# Nanobody Binding at the Active-Site Face of a Thioredoxin

## The two chains and the site

The target is a thioredoxin from Anaerolineales, a small protein whose family uses a Cys-Pro-Pro-Cys motif to reduce disulfides. The binder is a nanobody. Residues are numbered sequentially along each chain as shown, not by an antibody scheme.

Target sequence: MQTAPINVTNETVETAVLQANLPVLLDFWADWCPPCKMISRWLDKIAPDYANQLIIAKVDVTHDRTVADQFDVRSMPTLLWLVNGKVKYRLVEEFNEAELRTLLDSLLQDNMSTHNE

Starting binder sequence: DVQLVESGGGLVQAGGSLRLSCAASGFFEDKDIIYWGRQAPGKGREWVSGIDGEIDMWAYASSVKGRFTISRDNAKNTLYLQMNNLKPEDTALYYCVKGKANGKITGLWDLDFDYWGQGTQVTVSS

Predicted structure:
Amino acid sequence: MQTAPINVTNETVETAVLQANLPVLLDFWADWCPPCKMISRWLDKIAPDYANQLIIAKVDVTHDRTVADQFDVRSMPTLLWLVNGKVKYRLVEEFNEAELRTLLDSLLQDNMSTHNE
Amino acid sequence: DVQLVESGGGLVQAGGSLRLSCAASGFFEDKDIIYWGRQAPGKGREWVSGIDGEIDMWAYASSVKGRFTISRDNAKNTLYLQMNNLKPEDTALYYCVKGKANGKITGLWDLDFDYWGQGTQVTVSS
């Protein structure tokens, strides 16, 4: 009931993202990217409503793109949806709050219907 | 030290294309953040697109995504903006901005903290 987005670095991506036991929404952002920061703020707002259903993880690429390179992310905004450490969807659109909620609800429903681990 | 000179603006019909250039008279550092902004008469400044030269990442405002492409030629110290499928609402003075390496861009439209050009006018007729 309290889960805020976590910050992920090259040192934590293995445990926090790849070995996570919940689906992960991975948000790539930079301080010079206003659309990225807008999405990140919407994610902060909605994260409590998805506690224990998914992990929202943020990667700051302003000064270190090592994680972005690992996931072959070069364009922003980009969100990745991962299940069991594997990228299932690459979401390269800009989203408002309602669109993010619709997206996450759909991804969670799909994951529950087709999950096999 | 760097001077920024934009070019490539002009009058174009809706649906048309233009390619803007931003030439630097000085040296771009690999870490410099360079972006395009625009301002229509009587409206606030709008961030359009940015690119991080050293990291080779790029971003677009939703109003131009899919239509505009930013690119950079470090050998020529030049930033480009390819604008396709232009619309009347794209009419504005377009300018480039260079931020400090490893610095933060404070505020969406704080153009006074580094270098910026005088702009090139793009006018899109219906």
């Amino acid at each position: 009931m309290q889960t805020a987005p976590i910050n992920v670095t090259n040192e934590t991506v293995e445990t926090a993202v790849l070995q996570a036991n919940l689906p992960v929404l991975l948000d790539f952002w930079a301080d010079w990217c206003p659309p990225c920061k807008m999405i990140s703020r919407w994610l902060d707002k909605i994260a409590p409503d998805y506690a224990n259903q998914l992990i929202i993880a943020k990667v700051d690429v302003t000064h270190d793109r090592t994680v972005a390179d690992q996931f072959d992310v070069r364009s922003m905004p980009t969100l990745l949806w991962l299940v069991n450490g594997k990228v299932k969807y690459r979401l390269v659109e800009e989203f408002n709050e309602a669109e993010l909620r619709t997206l996450l609800d759909s991804l969670l429903q799909d994951n529950m219907s087709t999950h096999n681990e | 030290d760097v001077q920024l000179v934009e070019s490539g603006g002009g009058l174009v019909q809706a649906g048309g294309s233009l390619r803007l250039s931003c030439a630097a008279s000085g040296f771009f550092e690999d870490k410099d953040i360079i972006y395009w902004g625009r301002q229509a008469p009587g409206k606030g400044r709008e961030w359009v697109s940015g690119i991080d030269g050293e990291i080779d990442m790029w971003a677009y405002a939703s109003s131009v995504k899919g239509r505009f492409t930013i690119s950079r030629d470090n050998a020529k110290n030049t930033l480009y903006l390819q604008m396709n499928n232009l619309k009347p609402e794209d009419t504005a003075l377009y300018y480039c901005v260079k931020g400090k390496a490893n610095g933060k861009i404070t505020g969406l439209w704080d153009l006074d903290f580094d270098y910026w050009g005088q702009g090139t006018q793009v006018t899109v007729s219906s």

The structures and binding outcomes described here are computed from predicted interfaces; none has been measured.

The site surrounds target W32, beside the motif. In the starting model, binder I33, D52, M57, A59 and I105 all pack against W32, and A59 also touches target C33 and M76. Binder W58 pairs backbone to backbone with target R74 and M76, while D56 forms a salt bridge with R74. Binder I55 reaches target H63 and R65. At the edges, binder W47 and L108 meet target P34, S62 hydrogen-bonds to E94, and the K65 side chain bonds to the backbone of V92.

## Around W32 and R65

Trial 1 makes the replacement I105T in the binder's third loop. Predicted affinity stays about level, and the parent is kept. I105 packs on target W32; T105 has only a glancing contact with target R41. Elsewhere, binder E54 gains a salt bridge with target R65, while I55 loses H63 and its backbone bond to R65. The new charge pairing may offset the lost contacts.

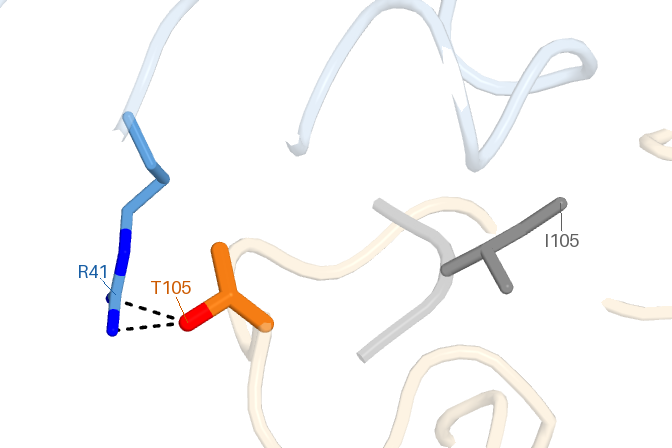
I105T, with the old side chain in gray, the new one in orange and target R41 in blue. These views use one predicted model apiece and draw its polar contacts as dashes; the discussion ignores those that don't recur across predictions.

Trial 2 turns to the second loop with I55W. The variant scores about the same as the parent, which stays in place. I55 packs on target H63 and R65 and bonds to R65 through its backbone; W55 holds no lasting contact, and the whole pose shifts. A new backbone bond from binder G103 to target D31 appears. Tryptophan's greater bulk may be what displaces the loop.

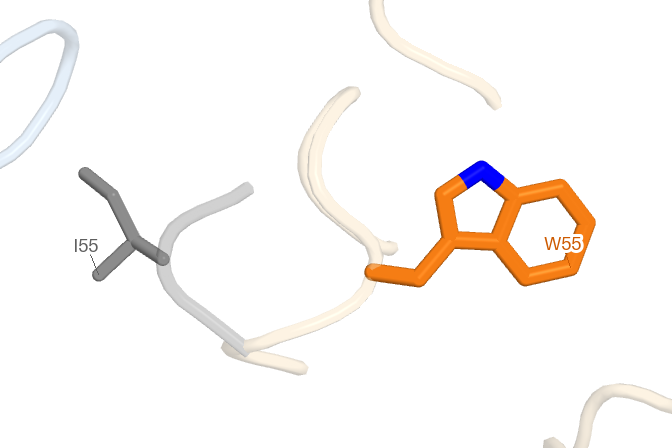
I55W, with no target residue close enough to be drawn.

Trial 3 is A59I, also in the second loop. It is predicted to weaken binding greatly, so the parent carries on. A59 sits against target W32, C33 and M76, and with isoleucine there the model no longer places the binder reliably. The likely reason is size: alanine fits this spot, and a larger side chain may not.

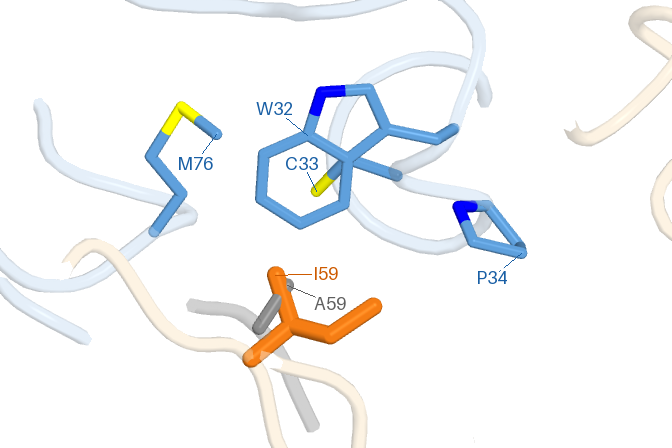
A59I, with target W32, C33, P34 and M76.

Trial 4 combines I33Y + G50E + I51V. Predicted affinity drops sharply, and the parent is retained. In the parent, I33 packs on target W32, while G50 and I51 only graze it. The triple variant yields no dependable pose, so there are no new contacts to compare. Placing a charged glutamate near an aromatic ring is a plausible cause, but the three replacements cannot be separated.

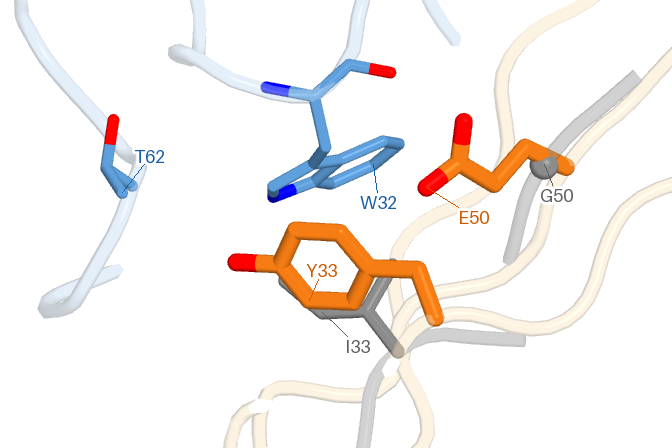
I33Y and G50E, with target W32 and T62.

Trial 5 joins I33L + G50E + K104W. Again the variant scores far below the parent, which is unchanged. I33 and G50 both lie near target W32, whereas K104, in the third loop, has no lasting target contact to lose. The predicted complex is again unreliable. G50E is common to this trial and the last, which makes it a suspect without proving its role.

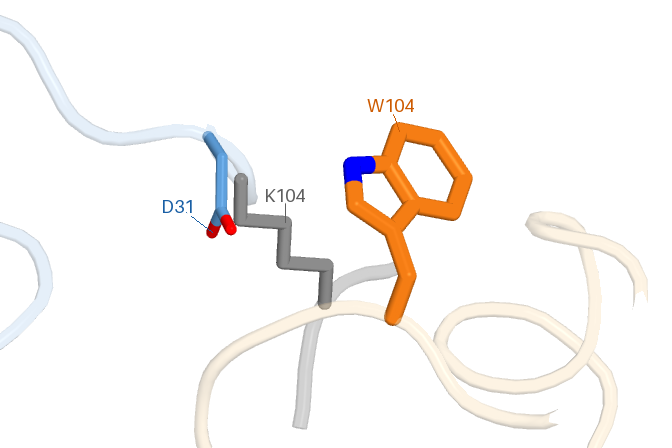
K104W, with target D31.

Trial 6 tests D56I + A59L + I105F. Binding is predicted to weaken greatly, and the parent stands. D56 contributes a salt bridge and a backbone hydrogen bond to target R74, A59 packs on W32, C33 and M76, and I105 packs on W32. No trustworthy arrangement survives the combined change. Leucine, like isoleucine, is larger than alanine, so crowding at position 59 may contribute, though losing the charge at 56 could matter too.

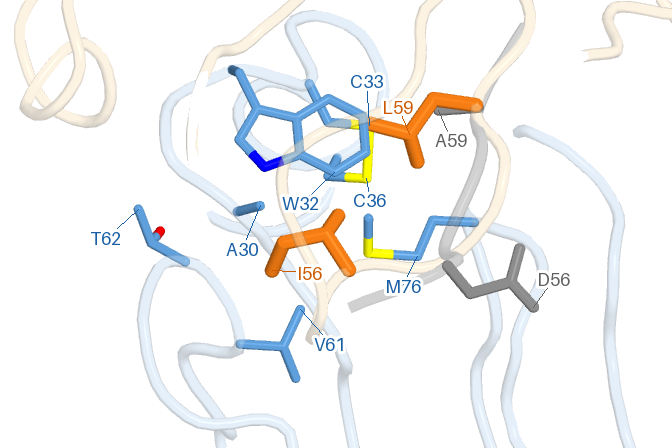
A59L and D56I, with target residues including W32, C33, V61, T62 and M76.

## The third loop beside P34

Trial 7 makes a single replacement, L108D. Predicted affinity increases, and L108D is carried forward in a new parent. L108 packs on target P34, while D108 makes no lasting contact. Binder W109 now packs on P34 instead, Y35 packs on W32, and the K65 side chain bonds to the backbone of P77; I55 gives up H63. Since D108 itself touches nothing steadily, the gain is probably indirect, with neighboring residues taking up the contacts.

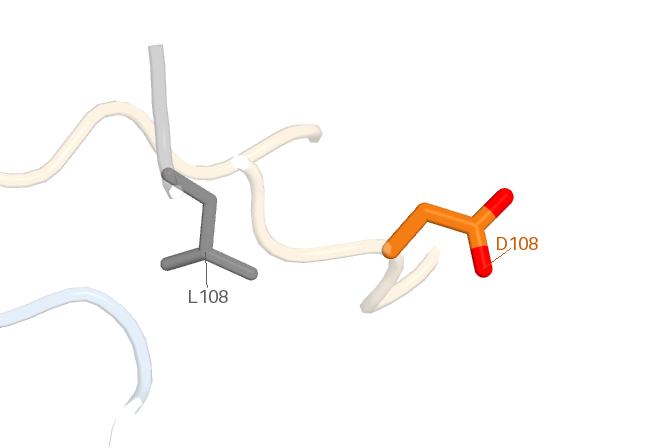
L108D, with no target residue close enough to be drawn.

Trial 8 pairs W58T + T106Y. The result is about even with the parent, which remains. W58 packs on target R74 and S75 and pairs through its backbone with R74 and M76; T58 keeps only the M76 pairing. Neither T106 nor Y106 holds a lasting contact. Binder M57 gains W32, while K65 loses its bond to the backbone of V92 and W109 leaves P34. These mixed shifts fit a level score but do not separate the two replacements.

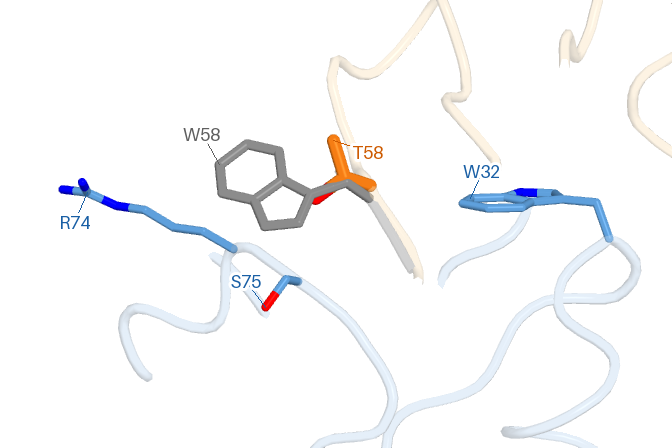
W58T, with target W32, R74 and S75.

Trial 9 isolates T106Y. Alone, it is predicted to weaken binding, and the parent is kept. Position 106 has no steady contact before or after. M57 gains target W32, but I55 loses its packing and backbone bond at R65, and binder Y60 loses its backbone pairing with M76. The loss therefore seems to come through the second loop and its flank. Beside trial 8, this suggests that W58T offsets some of the cost of T106Y.

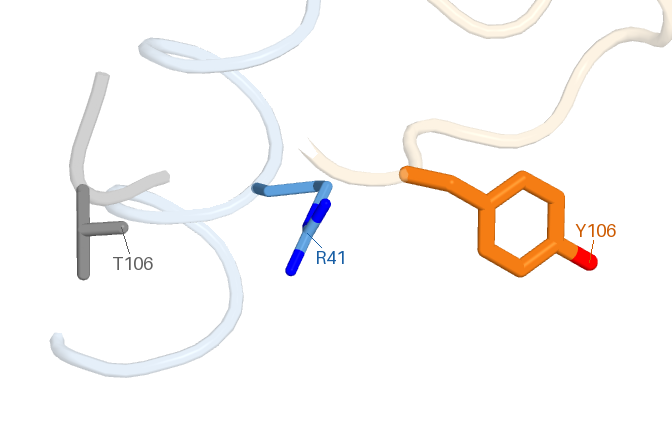
T106Y, with target R41.

## The second loop and its neighbors

Trial 10 combines I33L + D56A. Predicted affinity is essentially unchanged, and the parent stays. L33 still packs on target W32, as I33 does; both are greasy side chains of similar size. A56 loses the salt bridge with R74 and packs on R65. Binder D52 and E54 each form a salt bridge with R65, while I55 loses its contacts there and K65 its bond to the backbone of P77. Other acidic residues may thus compensate for the missing charge at 56.

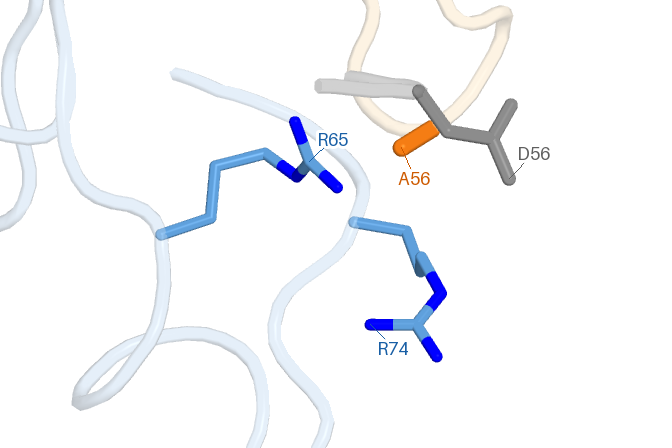
D56A, with target R65 and R74.

Trial 11 brings together M57P + A59D + G103A. The variant scores far below the parent, which is retained. M57 is a broad contact, packing on target V61, R65, A68, V73, R74 and M76, and A59 covers W32, C33 and M76; G103 has no steady contact. The model finds no credible pose. Aspartate is both larger than alanine and charged, a poor match for that mostly nonpolar spot, but the loss of M57 could be equally important.

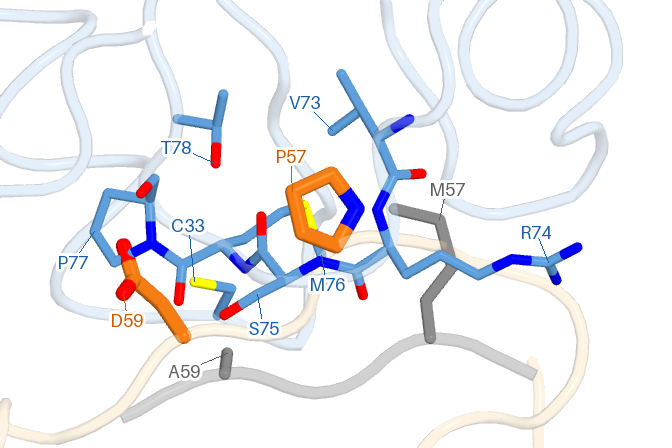
M57P and A59D, with target residues including C33, V73, R74, S75, M76 and P77.

Trial 12 places G107D in the third loop. It brings no clear change in predicted affinity, and the parent holds. Position 107 lacks a lasting contact with either residue. Binder I105 now packs on target P34, while W109 leaves P34 and Y35 leaves W32. One hydrophobic contact replaces another at P34, which may help explain the even result.

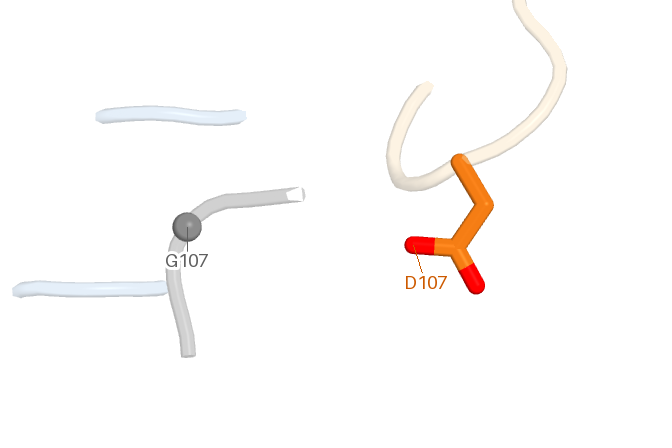
G107D, with no target residue close enough to be drawn.

Trial 13 combines Y35F + G50E + G103R. Predicted affinity falls steeply, and the parent remains. Y35 packs on target W32, G50 just brushes it, and G103 has no steady contact. The binder cannot be placed with confidence. Phenylalanine keeps the aromatic ring of tyrosine, so the charge introduced at 50 or 103 looks the likelier problem, though neither is tested alone.

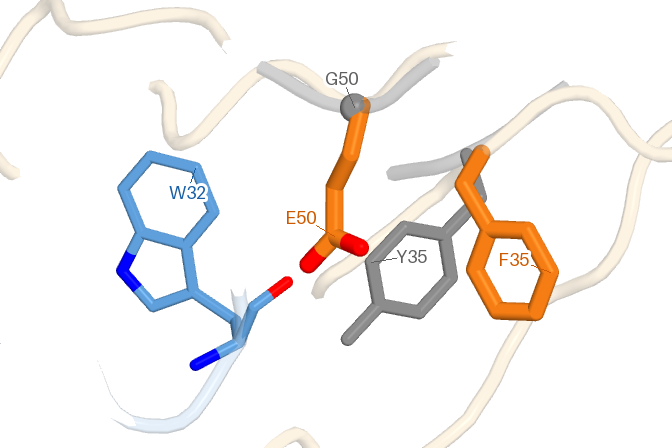
G50E and Y35F, with target W32.

## The second and third loops together

Trial 14 joins D52N + I105D + T106Y. Binding is predicted to strengthen, and all three replacements enter the new parent. N52 keeps D52's packing on target W32 and adds a side-chain hydrogen bond to the backbone of T62. D105 lies near K37, and Y106 near P34 and K37, both only lightly. I55 regains H63, and M57 regains W32. Opposite charges at D105 and K37 may help, but the trial cannot divide the credit.

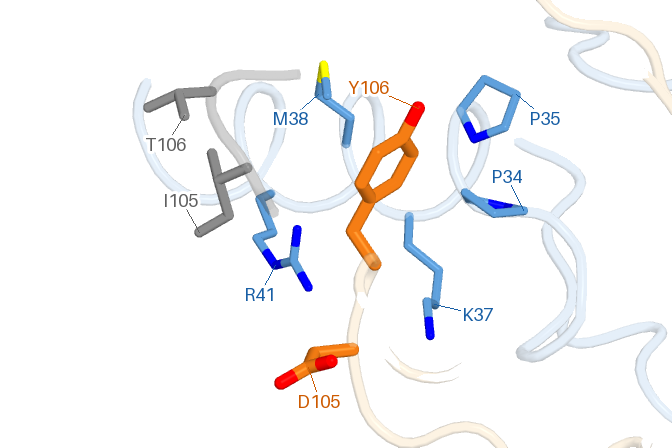
T106Y and I105D, with target P34, P35, K37, M38 and R41.

Trial 15 pairs W58T + N102D. The variant scores above the parent, and both replacements are carried forward. T58 gives up W58's packing on target R74 and S75 but keeps the backbone pairing with R74 and M76. Position 102 has no steady contact before or after. Binder D56 exchanges its salt bridge with R74 for a backbone bond to R65, and the backbone of G107 bonds to K37. The contacts do not show which replacement matters more.

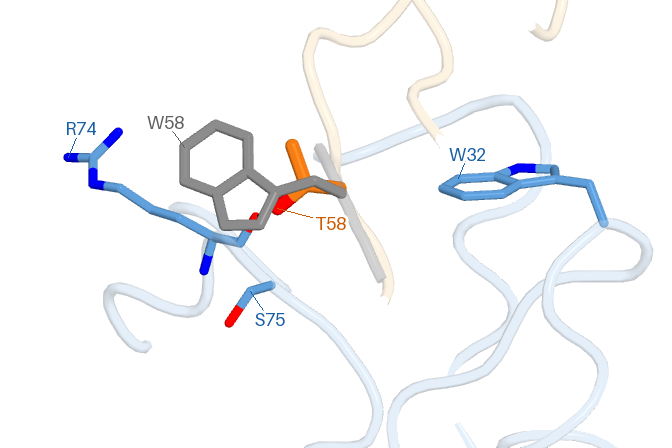
W58T, with target W32, R74 and S75.

The design from trial 15 is the overall best, scoring far above the starting binder. It carries D52N, W58T, N102D, I105D, T106Y and L108D, and its predicted interface is moderately confident.

Final binder sequence: DVQLVESGGGLVQAGGSLRLSCAASGFFEDKDIIYWGRQAPGKGREWVSGINGEIDMTAYASSVKGRFTISRDNAKNTLYLQMNNLKPEDTALYYCVKGKADGKDYGDWDLDFDYWGQGTQVTVSS

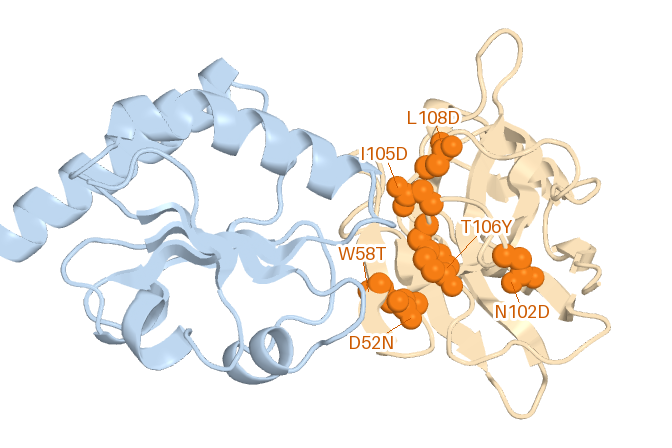
The whole final complex, with the target in pale blue, the binder in pale orange and the side chains that differ from the start as orange spheres.

## What this target wants from a binder

The predictions favor a compact, mostly nonpolar center over target W32. Position 59 appears to need a small side chain: isoleucine fails alone, and leucine and aspartate fail in combinations. Position 33 suits a greasy residue, with leucine tolerated beside D56A. M57 spreads widely from W32 to M76 and is best kept, although its only replacement, proline, is tested alongside A59D. Glycine is the cautious choice at 50, since every combination containing G50E fares far worse, though G50E is never tested alone.

Around this center, polar contacts do the work. Asparagine at 52 can pack on W32 and bond to the backbone of T62. Backbone pairing at 58 with R74 and M76 persists in the final model without tryptophan's bulk. The salt bridge from D56 to R74 seems dispensable, as the final model lacks it. I55 can reach H63 and R65, yet tryptophan there scores about level.

In the third loop, L108D is the clearest lesson, because it improves the prediction alone: a hydrophobic residue at 108 is not required when W109 can cover P34. Position 105 accepts threonine at no clear cost, and aspartate near K37 belongs to a favorable combination. Tyrosine at 106 depends on its surroundings, since it is unfavorable alone but present in the best design. The predictions therefore favor protecting the small and greasy center, placing polar or acidic residues toward K37, and judging third-loop changes in the context of their neighbors.